Shaping a minibinder against the antitoxin HigA

Our target is a bacterial addiction module antidote protein of the HigA family. Its site is a mostly helical surface, where a hydrophobic patch of isoleucines and methionines lies between glutamates on one side and an arginine and a lysine on the other.

Here is the target: MPMHNPVHPGRILKEEILEPLGISAAEAARRLKLKRGGLSRVLNEHAAVSPSLAIRLEMAGVSTARMWLKMQSAYDCAKERRKPAPNVQRLVPENDRAAGVHWPDS

And here is our 76-residue starting binder: MKKKFGKLDEETLERLIEAGLNGDSKEFKKLFKKNFKKKFSDKRLDRFMSIVGQMAKANGDEEDIEEFLEELASLS

Structure prediction before any mutation:
Amino acid sequence: MPMHNPVHPGRILKEEILEPLGISAAEAARRLKLKRGGLSRVLNEHAAVSPSLAIRLEMAGVSTARMWLKMQSAYDCAKERRKPAPNVQRLVPENDRAAGVHWPDS
Amino acid sequence: MKKKFGKLDEETLERLIEAGLNGDSKEFKKLFKKNFKKKFSDKRLDRFMSIVGQMAKANGDEEDIEEFLEELASLS
């Protein structure tokens, strides 16, 4: 696939949210009631967007907590998919669909 | 299934998402520039495309993807 490096949601927060708004990491930390160092780790892609940060961003008017957590999940999955695939054995029998049992599409 | 943010019809959103899934930078940028007035550097647009692809592969809701793109486009 054409994507070599997954994009961390901290990069989006830093470059697409804070920078265009002219808000420094220090000021963002103050408004979000976070320690500067903790926020900086996320902005520098060394820490995940936590549920706490996601909720604070939502309270601050920046998207929704659900969206931030979905972006983090998408990043984590993309990183994992870049690794060699393990030889995983199915937990669900292959023929369940033929027997009328279906896993939900989601 | 359709959630309105005013600027994107469903067909355009689906094409943006498909371009993101395929890594089709040329198509993604063309569609984005045609449908959003705010100008972004090519580097930033590539990041948007990557996020869209990542979210789509994780079974992201199309409405959620559109909502985030609209929010990003509305920022300075």

The binder faces the site with helices 3 and 4. Nothing here is measured in a lab: the structures and the verdict on each mutant come from computational prediction. Each mutant is built on, and compared with, the best binder so far, our working design. Mutations are always in the binder, and the partners they contact are always target residues.

1. We begin with G23Q+M55Q+F68Y. The binder's Gly23 grazes target Pro2, Met55 brushes Met67, Met71 and Ala74, and Phe68 rests against Ile12, Met67 and Met71. The mutant is predicted to bind more weakly. No reliable pose emerges, but added polarity plausibly suits the hydrophobic patch poorly.

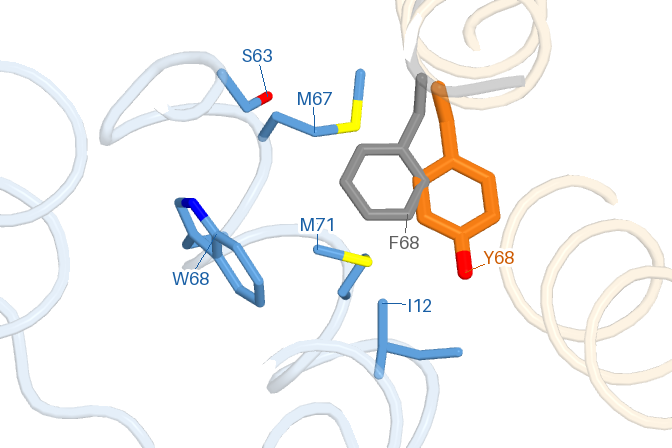
F68Y, overlaid on the earlier pose, near target Ile12, Met67 and Met71, with the old side chain gray, the new one orange and target residues blue. Here and below, any dashes link polar atoms that lie close in one sampled model; the description keeps to bonds found in a majority of the models.

2. Next is F48I+K57V+D64E. Phe48 leans on target Glu16, Lys57 just reaches Arg81, and Asp64 forms salt bridges with Arg66 and Lys70. The combination is predicted to be deleterious. It cannot be placed with confidence, even though position 64 keeps its charge, so the cause stays open.

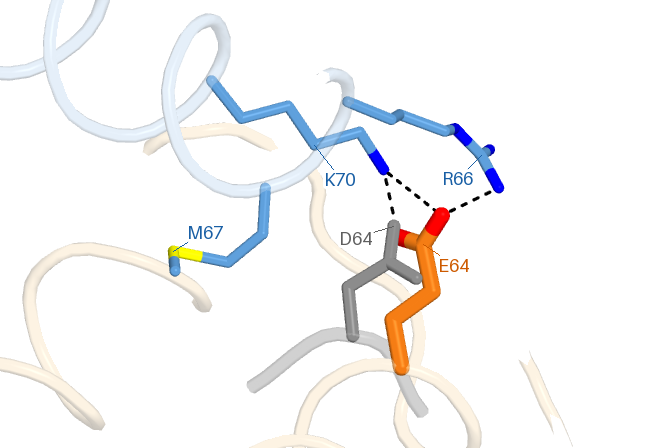
D64E beside target Arg66, Met67 and Lys70.

3. In D46E+E71Y+S76A, Asp46 has no steady partner, Glu71 lies against target Ser63, and the terminal Ser76 skims Pro20 and Leu21. The effect is predicted to be neutral, and we keep the starting design. Tyr71 meets target Val62 while Gln54 leaves Ala74 and Ala78, perhaps an even trade.

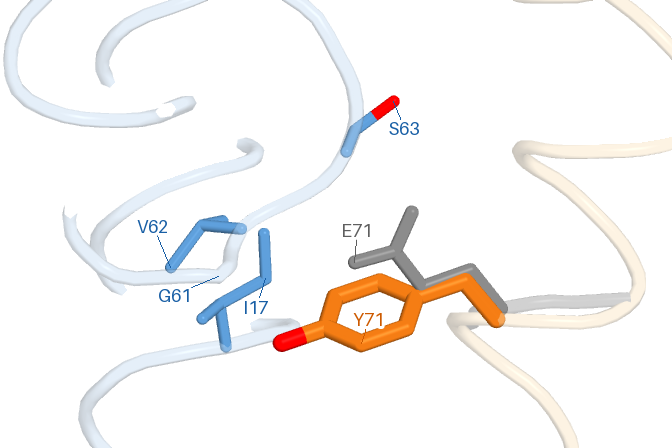
E71Y with target Ile17, Val62 and Ser63.

4. Now consider R44F+M55K+D64I. Arg44 pairs with target Glu16, Asp64 pairs with Arg66 and Lys70, and Met55 lightly touches the methionines. These mutations are predicted to diminish binding. We get no dependable pose; removing salt bridges on both flanks while putting a charge between them is a likely reason.

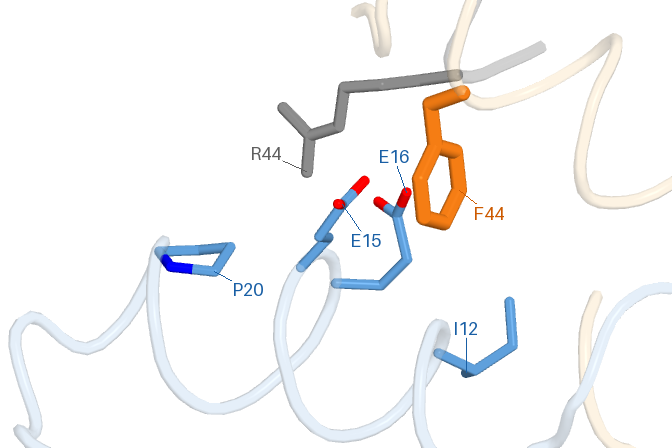
R44F, overlaid on the earlier pose, near target Glu15 and Glu16.

5. N22R+F48Y+F68M changes Asn22, which grazes target Pro2, Phe48 at Glu16, and Phe68 on the hydrophobic patch. Predicted binding is about the same, so the working design stands. Arg22 finds no partner, Tyr48 only brushes Glu16, and Met68 holds Met67. Keeping position 48 aromatic and 68 nonpolar may be enough here.

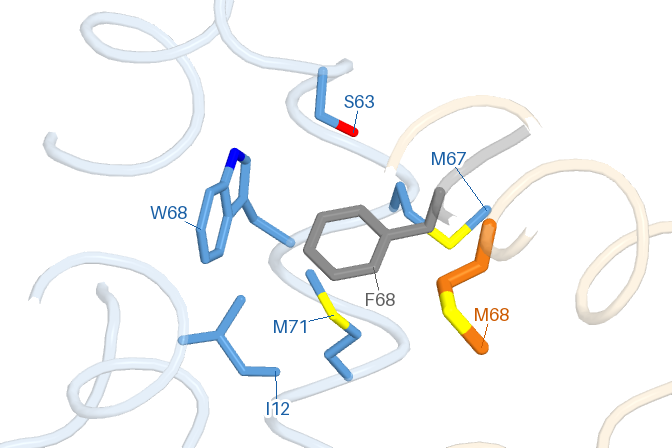
F68M among target Ile12, Met67, Trp68 and Met71.

6. Take R44K+D61L+E71D. Arg44 bridges to target Glu16, the loop residue Asp61 has no steady contact, and Glu71 sits against Ser63. This set is predicted to be deleterious. Without a trustworthy pose, we can only suspect that the shorter reach at 44 or 71, or the altered loop, matters.

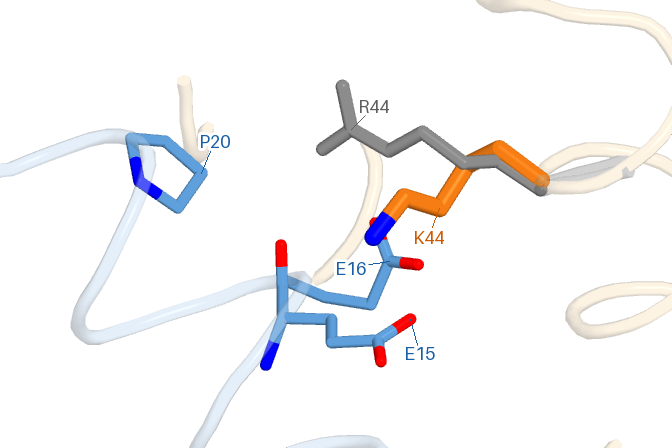
R44K, overlaid on the earlier pose, near target Glu15, Glu16 and Pro20.

7. R47Q+Q54I+K57R stays within helix 3. Arg47 contacts target Val7 and Arg11 and pairs with Glu15 and Glu16. Gln54 touches Pro6, Ala74 and Ala78 and hydrogen-bonds to Val7's backbone, while Lys57 skims Arg81. Weaker binding is predicted. The pose is uncertain, but glutamine cannot form those salt bridges, nor isoleucine that hydrogen bond, which may explain it.

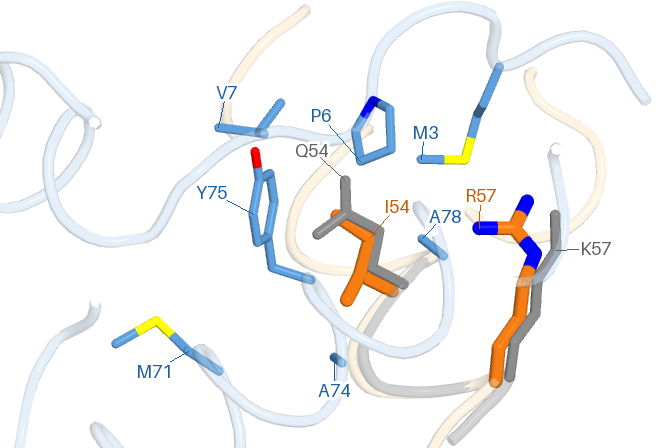
Q54I and K57R, overlaid on the earlier pose, near target Met3, Pro6, Val7 and Ala74.

8. What about S50H+M55K+A58E? Ser50 grazes target Val7, Met55 brushes the methionines, and Ala58 fits against Ala74. The mutant is predicted to bind more weakly. It has no convincing pose, possibly because the new charges would face largely nonpolar surface.

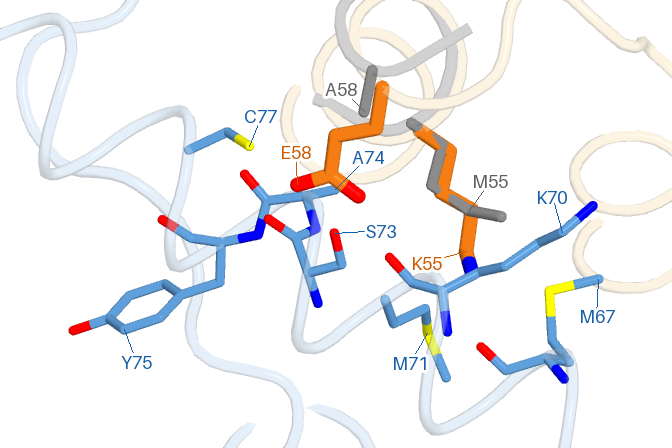
A58E and M55K, overlaid on the earlier pose, near target Met67, Lys70, Met71 and Ala74.

9. We turn to S50V+D61E+E71L. Ser50 just reaches target Val7, Asp61 lacks a partner, and Glu71 rests on Ser63. Together they are predicted to boost binding greatly, and this becomes the working design. Val50 still only grazes Val7, Glu61 forms a salt bridge with Lys70, and Leu71 nestles against Ile17 and Val62. The binder's Ala58 and the backbone of its Asn59 also engage target Lys70. Nonpolar packing and the hold on that lysine probably help, though we cannot divide the credit.

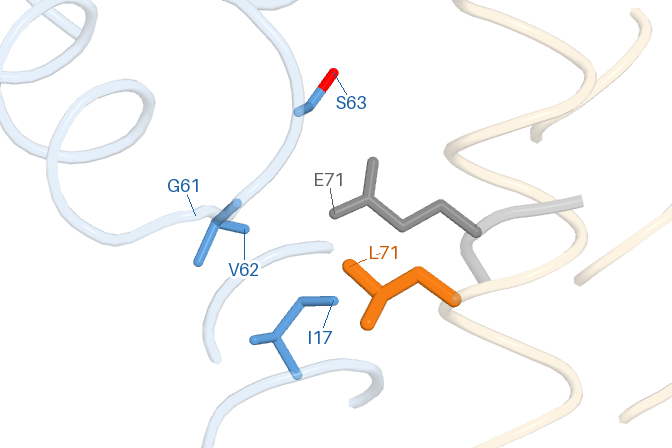
E71L with target Ile17, Val62 and Ser63.

10. On that background comes G23E+K57R+N59G. Gly23 now has no steady contact, Lys57 lies against target Met1 and Met3, and Asn59's backbone hydrogen-bonds to Lys70. The set is predicted to be beneficial, and all three mutations join the working design. Arg57 presses against target His4 and hydrogen-bonds to it, Glu23 brushes the same histidine, and Gly59 preserves the backbone bond. A better grip on the target's N-terminal loop is a plausible reason.

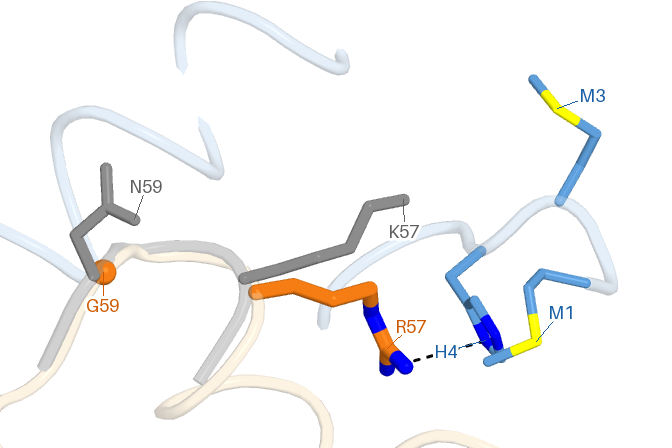
K57R and N59G with target Met1, Met3 and His4.

11. In F48K+Q54M+A58I, Phe48 skims target Glu16, Gln54 contacts Pro6 and bonds to Val7's backbone, and Ala58 sits against Lys70. Binding is predicted to diminish sharply. Lys48 has no partner, Met54 trades the hydrogen bond for contact with Ile12 and Met71, and Ile58 spreads onto Met71 and Ala74. The extra packing apparently cannot repay the lost bond and Arg57's looser hold on target His4.

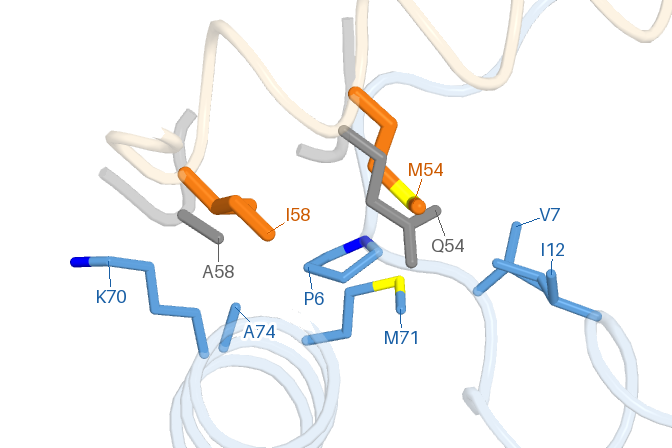
Q54M and A58I among target Val7, Ile12, Lys70, Met71 and Ala74.

12. Next we have K3S+G59A+E67Y. Lys3 makes no steady contact, Gly59's backbone bonds to target Lys70, and Glu67 grazes Thr64. This mutant is predicted to bind far more weakly. Ala59 keeps its bond and Tyr67 meets Ser63, but binder Asp64 loses target Thr64. The bulky ring may unsettle helix 4, or the loop may need glycine's flexibility.

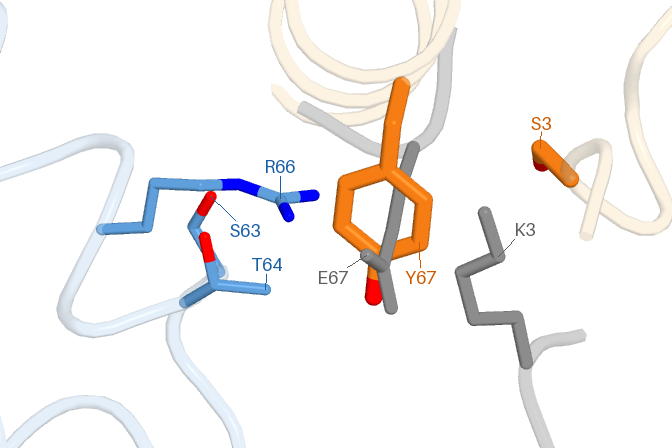
E67Y and K3S, with target Ser63, Thr64 and Arg66.

13. Consider F48E+D64Y+E67Q. Phe48 and Glu67 lightly touch target Glu16 and Thr64, respectively, while Asp64 hydrogen-bonds to Thr64, pairs with Arg66 and contacts Met67. The result is predicted to be strongly deleterious. No reliable pose appears; likely problems are the forfeited salt bridge and a new acid facing target Glu16.

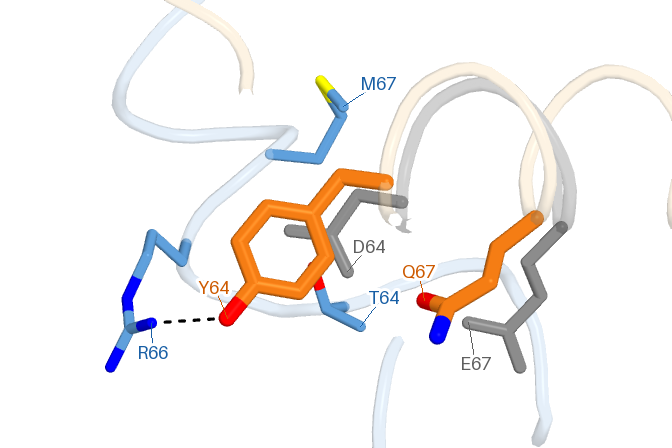
D64Y and E67Q beside target Thr64, Arg66 and Met67.

14. K3Q+R47K+F48G replaces the unengaged Lys3, along with Arg47, salt-bridged to target Glu16, and Phe48, which brushes that glutamate. Much weaker binding is predicted. Lys47 shifts its bridge to Glu15, Gly48 makes no steady contact, and binder Phe68 loses target Ile12, Ser63 and Trp68. Perhaps the ring at 48 braces the binder's helices, a job glycine cannot do.

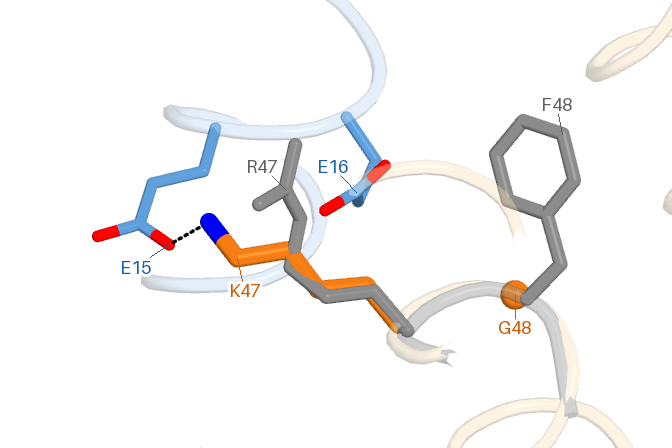
R47K and F48G opposite target Glu15 and Glu16.

15. Now for K4E+A58I+E63K. Lys4 has no partner, Ala58 rests on target Lys70, and Glu63 pairs with Arg66. These mutations are predicted to diminish binding greatly. Lys63 loses the salt bridge, and although Ile58 again reaches Met71 and Ala74, binder Asp64 lets go of target Thr64. Both charge reversal and crowding could contribute.

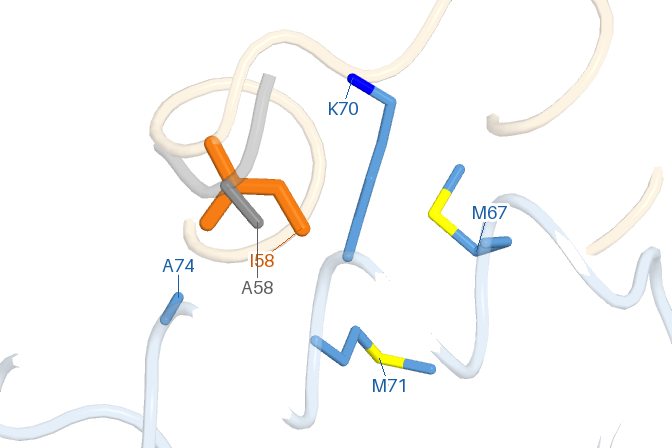
A58I with target Lys70, Met71 and Ala74.

16. In K3N+M55L+E63K, Lys3 is free of the target, Met55 lies against target Met67 and Met71, and Glu63 bridges to Arg66. We see a large drop in predicted binding. Leu55 keeps both methionines, but the bridge disappears, as does Gly59's bond to target Lys70. A lysine near an arginine is again suspect, though E63K is not tested alone.

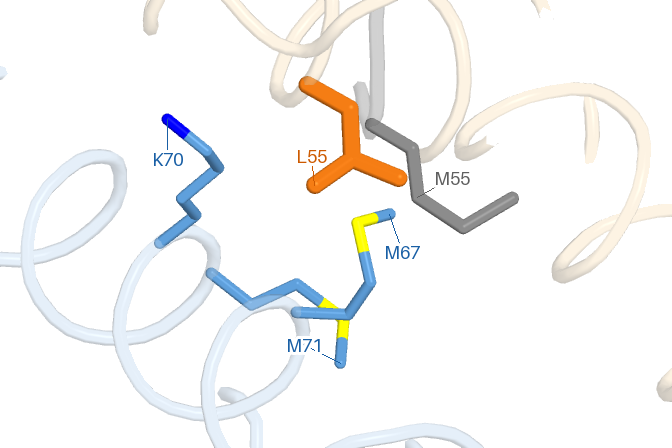
M55L against target Met67, Lys70 and Met71.

17. E67D+L71Y+L72I runs along helix 4, where Glu67 skims target Thr64, Leu71 covers Ile17 and Val62, and Leu72 meets Glu16. The trio is predicted to be highly deleterious. Tyr71 keeps both partners and adds a hydrogen bond to target Gly61's backbone, and Ile72 retains Glu16. Yet Asp67 and Asp64 both lose Thr64, so the new shapes may shift the helix.

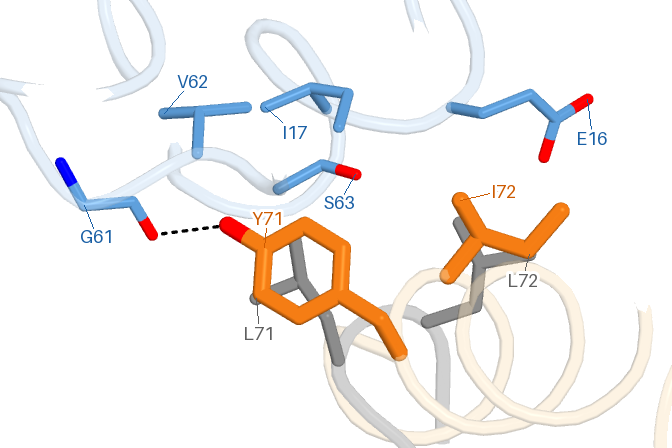
L71Y and L72I with target Glu16, Ile17, Gly61 and Val62.

18. Take K3M+I51V+Q54M. Lys3 is unengaged, Ile51 contacts target Ile12 and Glu16, and Gln54 holds Pro6 and Val7. The mutant is predicted to bind more weakly. The shorter Val51 reaches only Ile12, and Met54 lies on Val7, Ile12 and Met71 without the hydrogen bond. Once more, nonpolar contact seems a poor substitute for that bond.

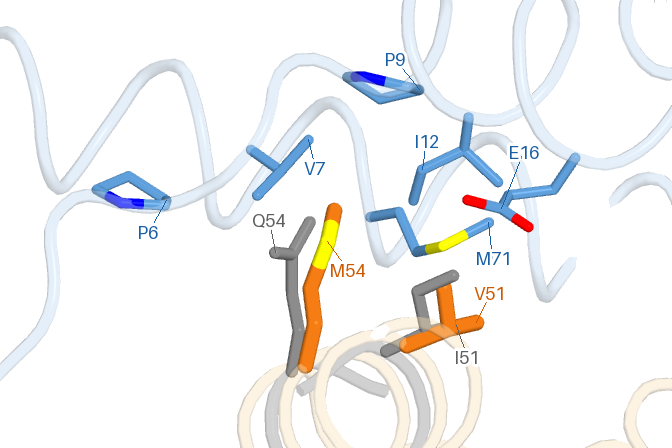
Q54M and I51V among target Val7, Ile12, Glu16 and Met71.

19. With M55F+R57Y+A58Q, we change Met55 on the target's methionines, Arg57 on His4, and Ala58 on Lys70. Binding is predicted to be far weaker. Phe55 adds Lys70, Tyr57 moves to Met3 and the backbone of Met1, and Gln58 reaches Ala74 and Cys77. Hydrogen bonds to target His4, Lys70 and Thr64 vanish, suggesting that the added bulk displaces the binder.

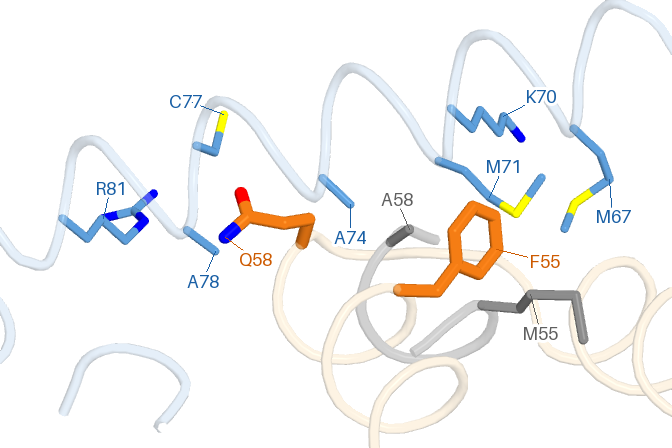
M55F and A58Q near target Met67, Lys70, Met71, Ala74 and Cys77.

Our best design is therefore mutant 10, carrying G23E+S50V+K57R+N59G+D61E+E71L. It has a confidently modelled interface and is predicted to bind far more tightly than the start.

Here is its sequence: MKKKFGKLDEETLERLIEAGLNEDSKEFKKLFKKNFKKKFSDKRLDRFMVIVGQMARAGGEEEDIEEFLELLASLS

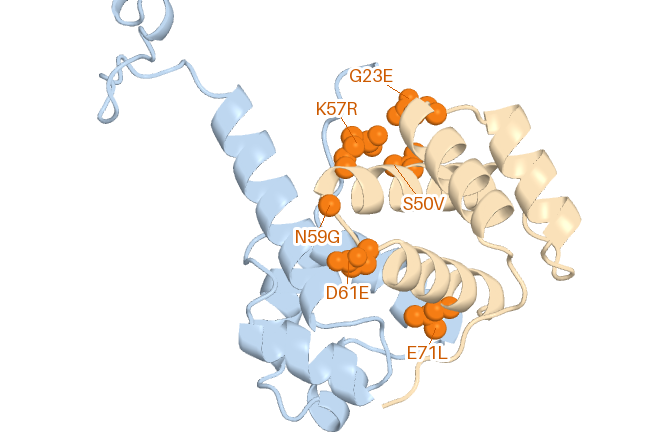
The final complex, with the target pale blue, the binder pale orange and side chains that differ from the start as orange spheres.

So what does this target want? Because the mutations come in groups, the lessons for single positions are inferences. The predictions favor a nonpolar center: binder Ile51 on target Ile12, Met55 on Met67 and Met71, and Phe68 on Ile12, Ile17 and Trp68, with methionine tolerated at 68 in the starting design. Leucines at binder positions 71, 72 and 75 extend that surface over target Val62, Glu16, Ile17, Pro20 and Leu21.

Around the center, they favor matched polar partners. Binder Arg44 and Arg47 pair with target Glu16, while Glu63 and Asp64 pair with Arg66, Asp64 also bonding to Thr64. Binder Gln54 bonds to the backbone of target Val7, Arg57 holds His4, and the small Ala58 and Gly59 accommodate Lys70.

As for what to avoid in the binder, the predictions disfavor polar or charged residues at 55, extra bulk at 58, a positive charge at 63, and giving up the ring at 48, the glutamine at 54 or the aspartate at 64. Above all, they disfavor added packing that comes at the price of those surrounding hydrogen bonds and salt bridges.